Target, the molybdopterin synthase sulfur carrier subunit from Bacillota: MMRVTVRVMGNLIGIIGCNSFVIKLDKNATIHDLLKKISELHGEKFKKEVLNQEGKGLAPRYKILINGKNIKTMDYFDTVLENGQTIHIMPPVAGG

Starting design, a helical minibinder of 92 residues: MSRREARKAALRRAARVLEQIARDLMDDISVATMIGIIGAQLEDFPPEIVRELVEVINEFVREDPEFAEALERGEYEKELRKVARELRRRAR

Backbone model:
């Protein structure tokens, strides 16, 4: 088992109920596995907010960072997680 | 929208990004992670707006020793709000 810390901002704080939480995952879990686990815990509201319609990518202008590095520069949803990493799920900023 | 109005709107949007980060961020992250967060939220901004933001930060670092020291300590909330206020001033 491994653990990662997830931090959220903006609208996600209301959906999740907190701004930081720990998720336990199997070894070699990916971003996809993480998002699936969060979806199981927080339901359709999280999925509809964060995932695109196909569920295979992020909703527009959402970003995910692992220790400050955007997963688009890695293997995206297939990026393998390591114990102790911090994952930021970044919503778009509300426009004018 | 004119180019002048677009610039002002972009500065206001950049300020909102910094304010959101300051409001929602915990102080226990590294400078590298903070830079990554800011970079991610400004990814689609015009390069000239990003350069203007960097200029404002550099001015604060040069002119305000407490600003520079806070960044070295990993303390960002007040500093990000100062930068956001200056961006909003430039957008008036």
């Amino acid at each position: 088992m491994m653990r990662v810390t997830v931090r959220v901002m903006g609208n996600l704080i209301g959906i999740i109920g907190c701004n930081s939480f720990v998720i336990k995952l199997d070894k070699n879990a990916t971003i996809h596995d993480l998002l699936k686990k969060i979806s199981e815990l927080h339901g359709e509201k999280f999925k509809k907010e964060v995932l695109n319609q196909e569920g295979k990518g992020l909703a527009p202008r959402y970003k995910i960072l692992i220790n400050g590095k955007n997963i688009k520069t890695m293997d995206y949803f297939d990026t393998v997680l390591e114990n102790g990493q911090t994952i930021h799920i970044m919503p778009p900023v509300a426009g004018g | 929208m004119s180019r002048r109005e677009a610039r002002k709107a972009a500065l206001r949007r950049a300020a909102r990004v910094l304010e959101q980060i300051a409001r929602d961020l915990m102080d226990d992250i590294s400078v590298a992670t903070m830079i990554g967060i800011i970079g991610a939220q400004l990814e689609d901004f015009p390069p000239e707006i990003v350069r203007e933001l960097v200029e404002v930060i550099n001015e604060f670092v040069r002119e305000d020793p407490e600003f520079a020291e806070a960044l070295e300590r990993g303390e960002y909330e007040k500093e990000l709000r100062k930068v956001a206020r200056e961006l909003r001033r430039r957008a008036r």

The site centered on a largely nonpolar patch formed by target Met9, Leu65, His88 and Met90, with Arg7, Lys63 and Lys72 providing positive charge nearby. From the binder's first helix, Val17 lay against target Val93, while Gln20, Ile21 and Asp24 gathered around target Met9. The second helix brought Thr33, Ile37, Ala40 and Gln41 to the surface, and Glu43 in the following loop paired with the two target lysines.

Every structure and outcome here was computed by structure prediction, and none was measured.

## Mutant 1

R16T+A40M was predicted to weaken binding greatly relative to the starting design, which remained the template, the best design so far. Binder Arg16 had only grazed the target's tail, Ala94 to Gly96, while Ala40 had rested on target Leu65. The mutant could not be placed reliably on the target. Methionine may have been too long for a space that suited alanine's single methyl group, although the two replacements were not tested separately.

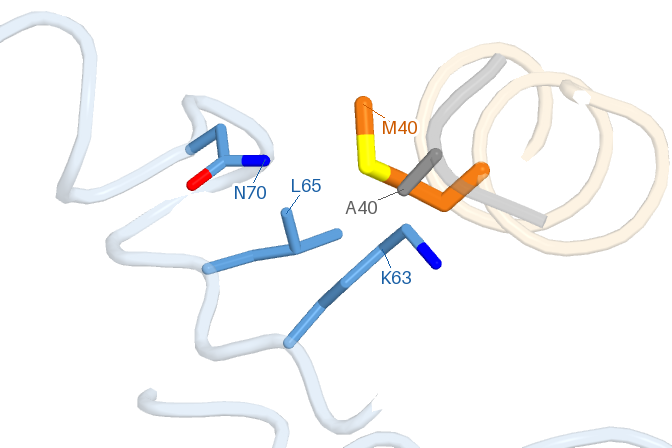
A40M beside target Lys63, Leu65 and Asn70, with the old side chain in gray, the new one in orange and target residues in blue. These views use one predicted model apiece and draw its polar contacts as dashes; the discussion ignores those that don't recur across predictions.

## Mutant 2

I37V+E43Y was expected to be a weaker binder and was set aside. In the template, Ile37 contacted target Leu65, His88 and Met90, and Glu43 formed salt bridges with target Lys63 and Lys72. The mutant's position was uncertain, but valine is one carbon shorter than isoleucine and tyrosine is uncharged, so both packing and charge pairing could have suffered.

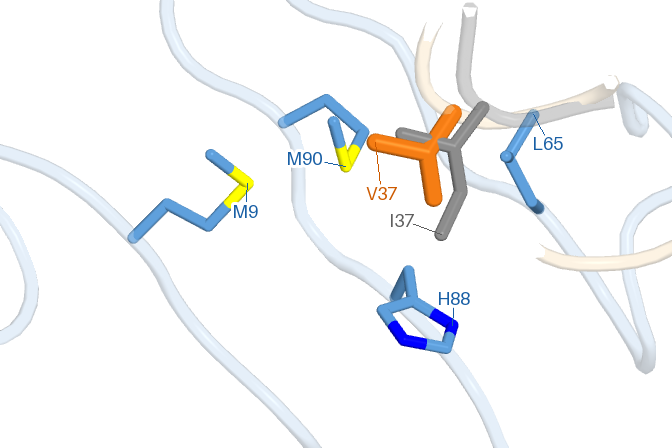
I37V with target Met9, Leu65, His88 and Met90.

## Mutant 3

Q20S+I35K+N58R was predicted to improve binding and became the template. Binder Gln20 had leaned on target Met9, whereas the smaller Ser20 only brushed target Met9 and Val93. Binder positions 35 and 58 had no persistent contact with the target before or after. The contacts therefore did not explain the gain.

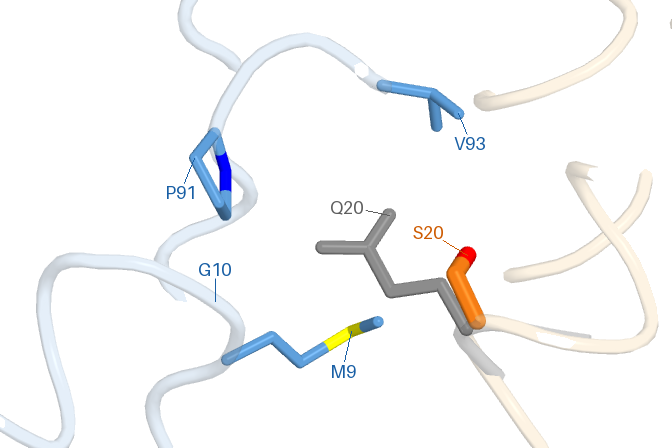
Q20S near target Met9, Gly10, Pro91 and Val93.

## Mutant 4

S20D+I37Q+E43Q was predicted to destabilize the complex severely, and the template stood. No dependable arrangement of the two chains emerged. Glutamine put a polar amide where binder Ile37 had covered the target's nonpolar patch, and neutralizing Glu43 removed the charge that had paired with target Lys72. Binder Asp20 also added a charge where serine had lightly touched target Met9 and Val93. Any of these could have contributed.

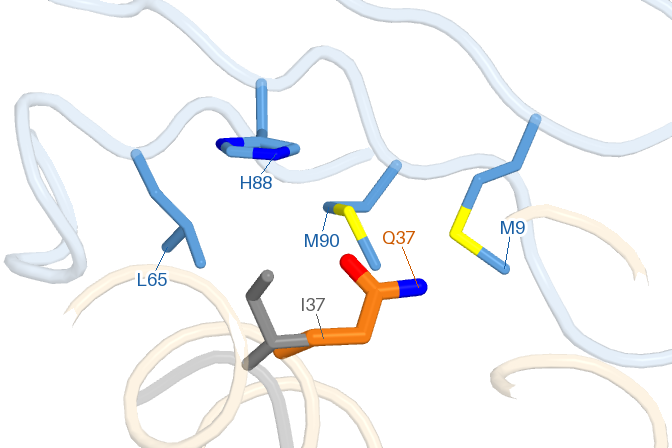
I37Q, laid onto the earlier design's pose, with target Met9, Leu65, His88 and Met90.

## Mutant 5

I21L+G36N was predicted to impair binding and was dropped. Binder Leu21 met target Met9 more fully than isoleucine had. Binder Asn36 settled against target Gly68, where glycine had skimmed both Leu65 and Gly68. Closer contact thus came with a poorer prediction, for no evident reason.

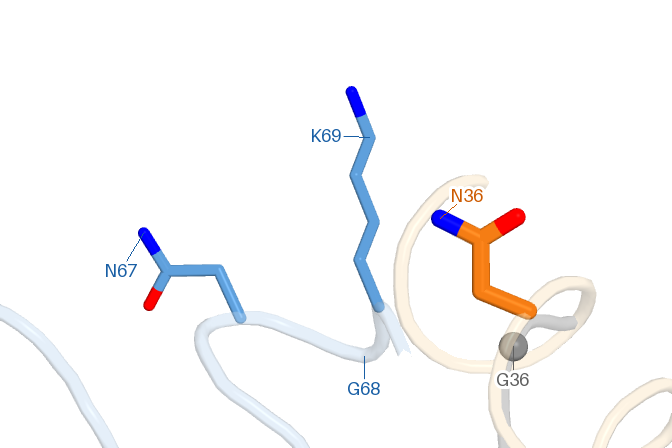
G36N beside target Asn67, Gly68 and Lys69.

## Mutant 6

V17L+I29H+A40V was expected to be a weaker binder, leaving the template unchanged. Binder Leu17 kept the contact with target Val93, and His29 hydrogen-bonded to target Arg7 and His88, which Ile29 had scarcely reached. Binder Val40 touched target Lys63 and Asn70 in addition to Leu65.

Elsewhere, binder Arg13 and Arg16 gained contacts with the target's tail, but Arg13 also approached the like-charged target Arg61, and Thr33 lost its packing against target Asn67. Repulsion, or a shift caused by the bulkier valine, may have outweighed the new contacts.

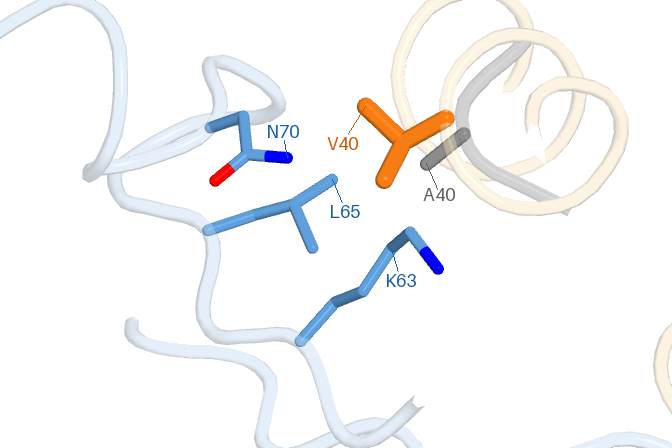
A40V with target Lys63, Leu65 and Asn70.

## Mutant 7

I21L+D24N+L71I was predicted to weaken binding and was not kept. Binder Asp24 had touched target Met9 and Ile13 and hydrogen-bonded to the backbone of Gly10. Asn24 retained only the Met9 contact. A carboxylate generally accepts a backbone hydrogen bond better than a neutral amide does, which may explain the loss. However, binder Leu21, again against target Met9, could have shared responsibility, as could position 71 away from the interface.

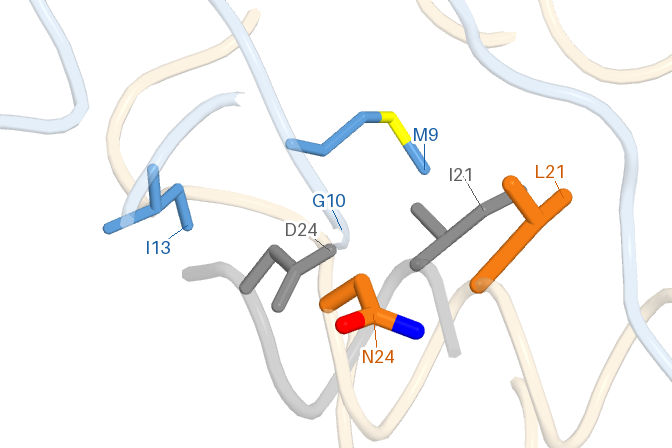
D24N and I21L with target Met9, Gly10 and Ile13.

## Mutant 8

D24F+D27E+E43Y was predicted to impair binding sharply and was discarded. The mutant had no trustworthy placement, leaving only the old contacts as a guide. Phenylalanine could not supply the side-chain hydrogen bond from binder Asp24 to target Gly10, nor tyrosine the salt bridge from Glu43 to target Lys72. These seemed likelier causes than lengthening binder Asp27, which had only grazed target Arg7.

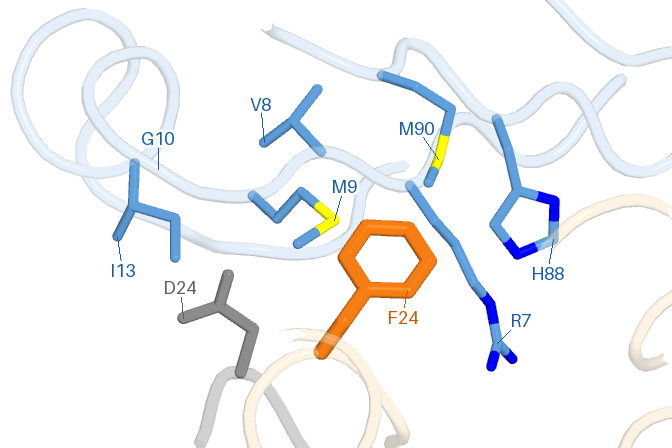
D24F among target Arg7, Met9, Gly10, Ile13, His88 and Met90.

## Mutant 9

I29V+Q41L was predicted to stabilize the complex, and both replacements entered the template. Binder Gln41 had lain against target Met90, whereas Leu41 reached both Met9 and Met90, a plausible match between a nonpolar side chain and two methionines. Binder Val29 kept a faint contact with target His88 but no longer reached Arg7. Binder Asp24 also gained a hydrogen bond from its backbone to target Asn19, so the benefit could not be assigned to leucine's packing alone.

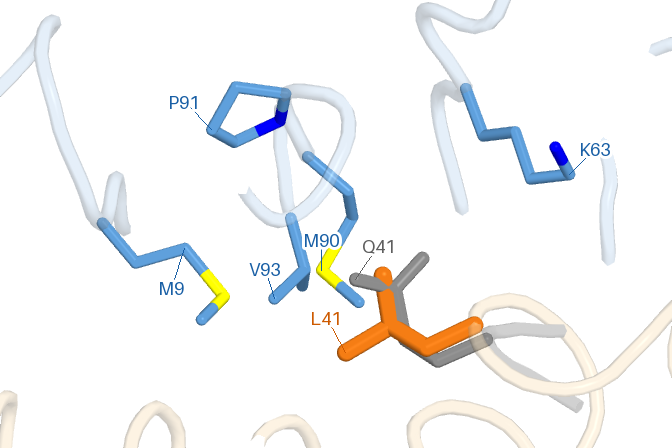
Q41L with target Met9, Lys63, Met90, Pro91 and Val93.

## Mutant 10

R13L+T33Y was expected to be a much weaker binder than the new template and went no further. Binder Arg13 had brushed target Gly95 and Gly96, and Thr33 had fitted against the target loop at Asn67 and Gly68. A tyrosine ring may have been too large beside that loop, but the mutant's position was too uncertain to confirm this.

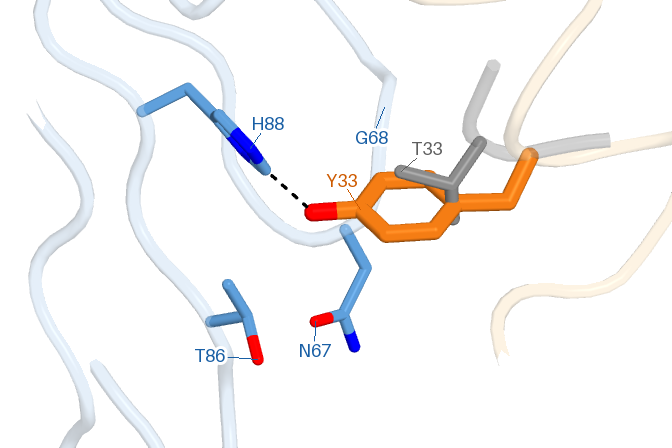
T33Y near target Asn67, Gly68, Thr86 and His88.

## Mutant 11

I21V+D27N+A40L was predicted to destabilize the complex greatly, so the template was retained. Binder Ile21 had lightly touched target Met9, the Asp27 backbone had hydrogen-bonded to target Arg7, and Ala40 had sat on target Leu65. The new contacts could not be established. Crowding by leucine was one possible cause, and the loss of negative charge near Arg7 another.

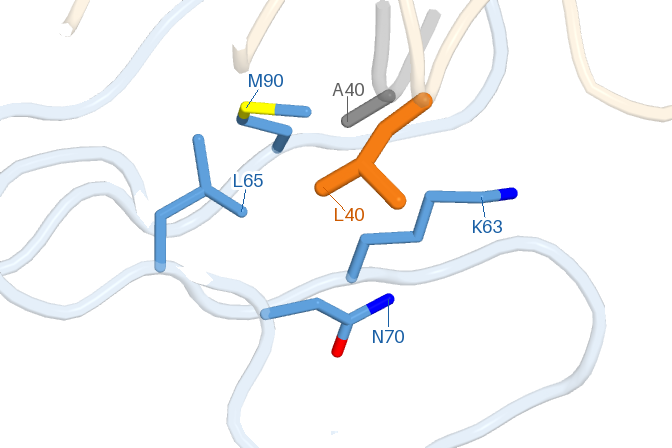
A40L with target Lys63, Leu65, Asn70 and Met90.

## Mutant 12

R13L+A40M was predicted to weaken binding severely and was set aside. No reliable complex showed what became of binder Arg13's light contact with the target's tail or Ala40's contact with target Leu65. Every larger residue tried at position 40 had accompanied a poorer prediction, suggesting limited room there, although other replacements were always present.

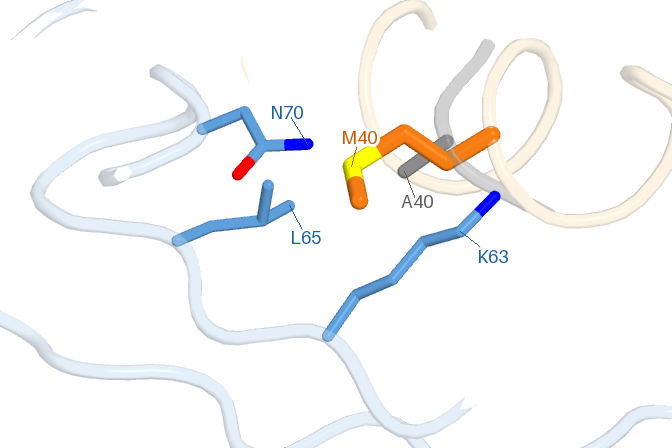
A40M beside target Lys63, Leu65 and Asn70.

## Mutant 13

G36A+L41Q+R62K was predicted to impair binding and was not carried forward. Returning binder position 41 to glutamine gave up target Met9, kept Met90 and added a hydrogen bond to the Pro91 backbone. Binder Ala36 pressed on target Gly68, while position 62 stayed clear of the target. Binder Arg16 and Ile21 gained packing against target Gly95 and Met9, respectively, but Thr33 lost it against target Asn67. As in mutant 5, a side chain at position 36 may have disturbed the fit beside Gly68.

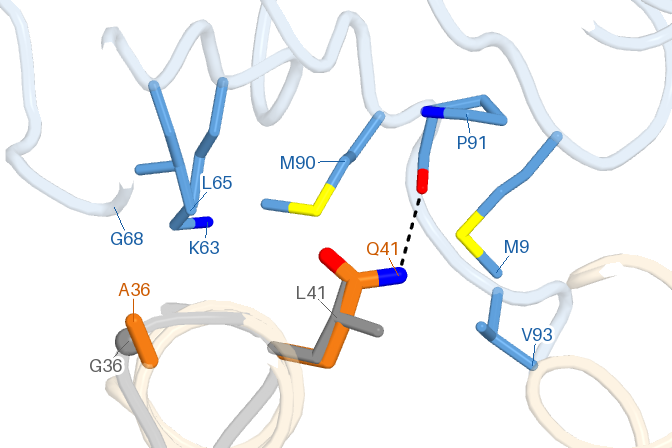
L41Q and G36A with target Met9, Leu65, Gly68, Met90 and Pro91.

## Mutant 14

S20G+D24Q was expected to be a far weaker binder, and the template stood. Binder Gln24 still touched target Met9 but lost aspartate's contact with Ile13 and its hydrogen bonds to Gly10 and Asn19. Binder Gly20 lost serine's faint contacts, and Leu41 parted from target Met9. The longer, neutral glutamine probably fitted the Gly10 loop poorly, and glycine may also have loosened the binder's first helix.

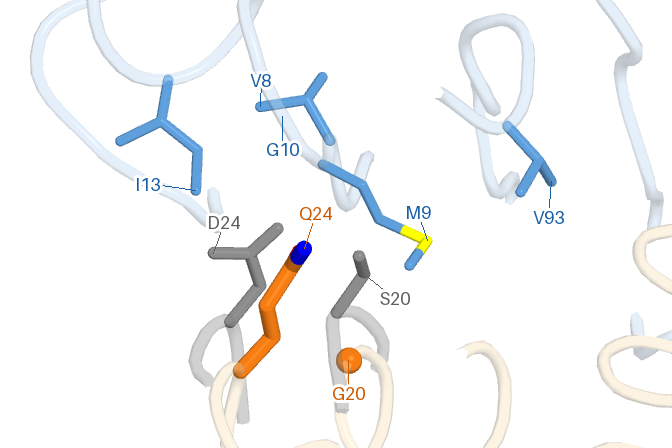
D24Q and S20G with target Val8, Met9, Gly10, Ile13 and Val93.

## Mutant 15

M26F+V29T+L41I was predicted to destabilize the complex and was dropped. Binder Met26 had lain against target Met9 and His88, but Phe26 made no lasting contact. Binder Ile41 held only Met90 of the two target methionines, and Thr29 grazed target Arg7 instead of His88. Binder Asp28 gained a salt bridge to target Arg7, but Asp24 lost target Ile13 and Asn19, and Glu43 lost a salt bridge to target Lys63. Thinner coverage around Met9 may have contributed.

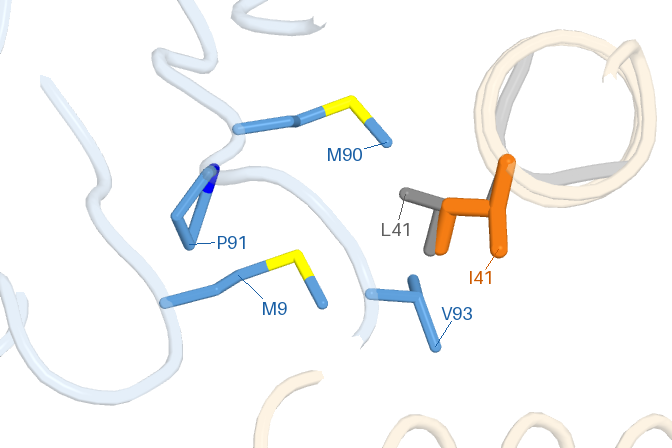
L41I with target Met9, Met90, Pro91 and Val93.

## Mutant 16

M26G+L41Q was predicted to strengthen binding and became the template. Binder Gly26 made none of methionine's contacts, but neighboring Leu25 now packed against target Arg7, His88 and Met90. Binder Gln41 gave up target Met9, touched Met90 and Val93, and hydrogen-bonded to the Pro91 backbone. Because L41Q had also appeared in the less favorable mutant 13, it was no guarantee of a gain. Plausibly, the small, flexible glycine let Leu25 settle onto the target.

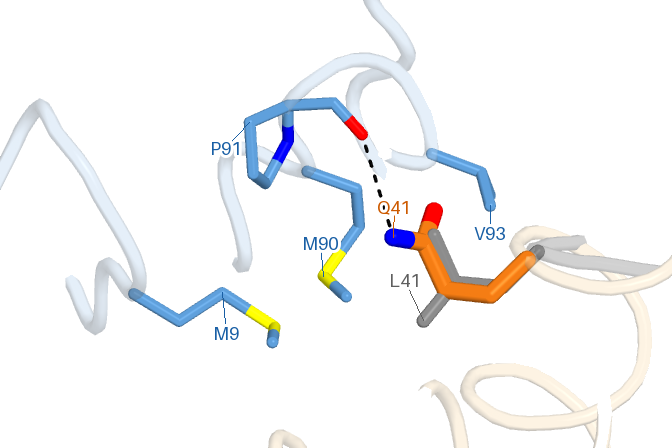
L41Q with target Met9, Met90, Pro91 and Val93.

## The final design and its interface

Mutant 16 was the best design overall and was expected to be a much stronger binder than the start. It carried Q20S+M26G+I29V+I35K+N58R, with position 41 back at its original glutamine.

Final sequence: MSRREARKAALRRAARVLESIARDLGDDVSVATMKGIIGAQLEDFPPEIVRELVEVIREFVREDPEFAEALERGEYEKELRKVARELRRRAR

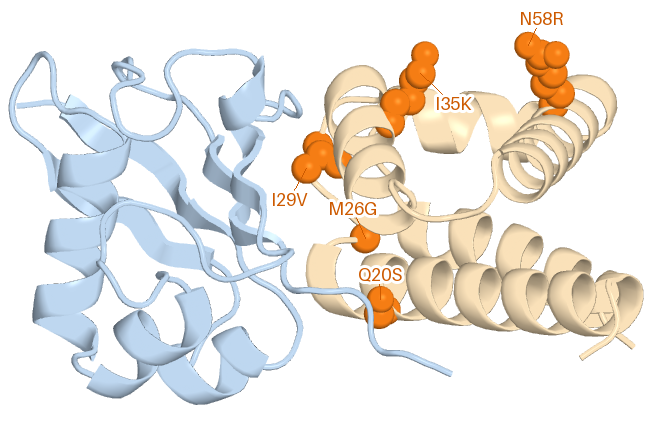
The whole final complex, with the target in pale blue, the binder in pale orange and the side chains that differ from the start as orange spheres.

The final interface was modelled with confidence, but every mutant combined replacements, so preferences at single positions remained inferences. The predictions favored nonpolar side chains over the target's central patch: binder Leu25 and Ile37 on His88 and Met90, and binder Ile21 and Leu25 on Met9, with Val17 on target Val93. Binder position 41 accommodated either leucine, spanning the methionines, or glutamine, bonding to the target backbone.

Around this core, the predictions favored acidic residues: binder Asp24 at the target's Gly10 loop, Asp27 beside target Arg7, and Glu43 beside target Lys63 and Lys72. They also favored small residues at binder Thr33, Gly36 and Ala40, facing target Leu65 to Gly68, and glycine at position 26. The changes to avoid, by these predictions, were enlarging those small residues, shortening Ile37 or making it polar, and removing the carboxylates, above all at positions 24 and 43.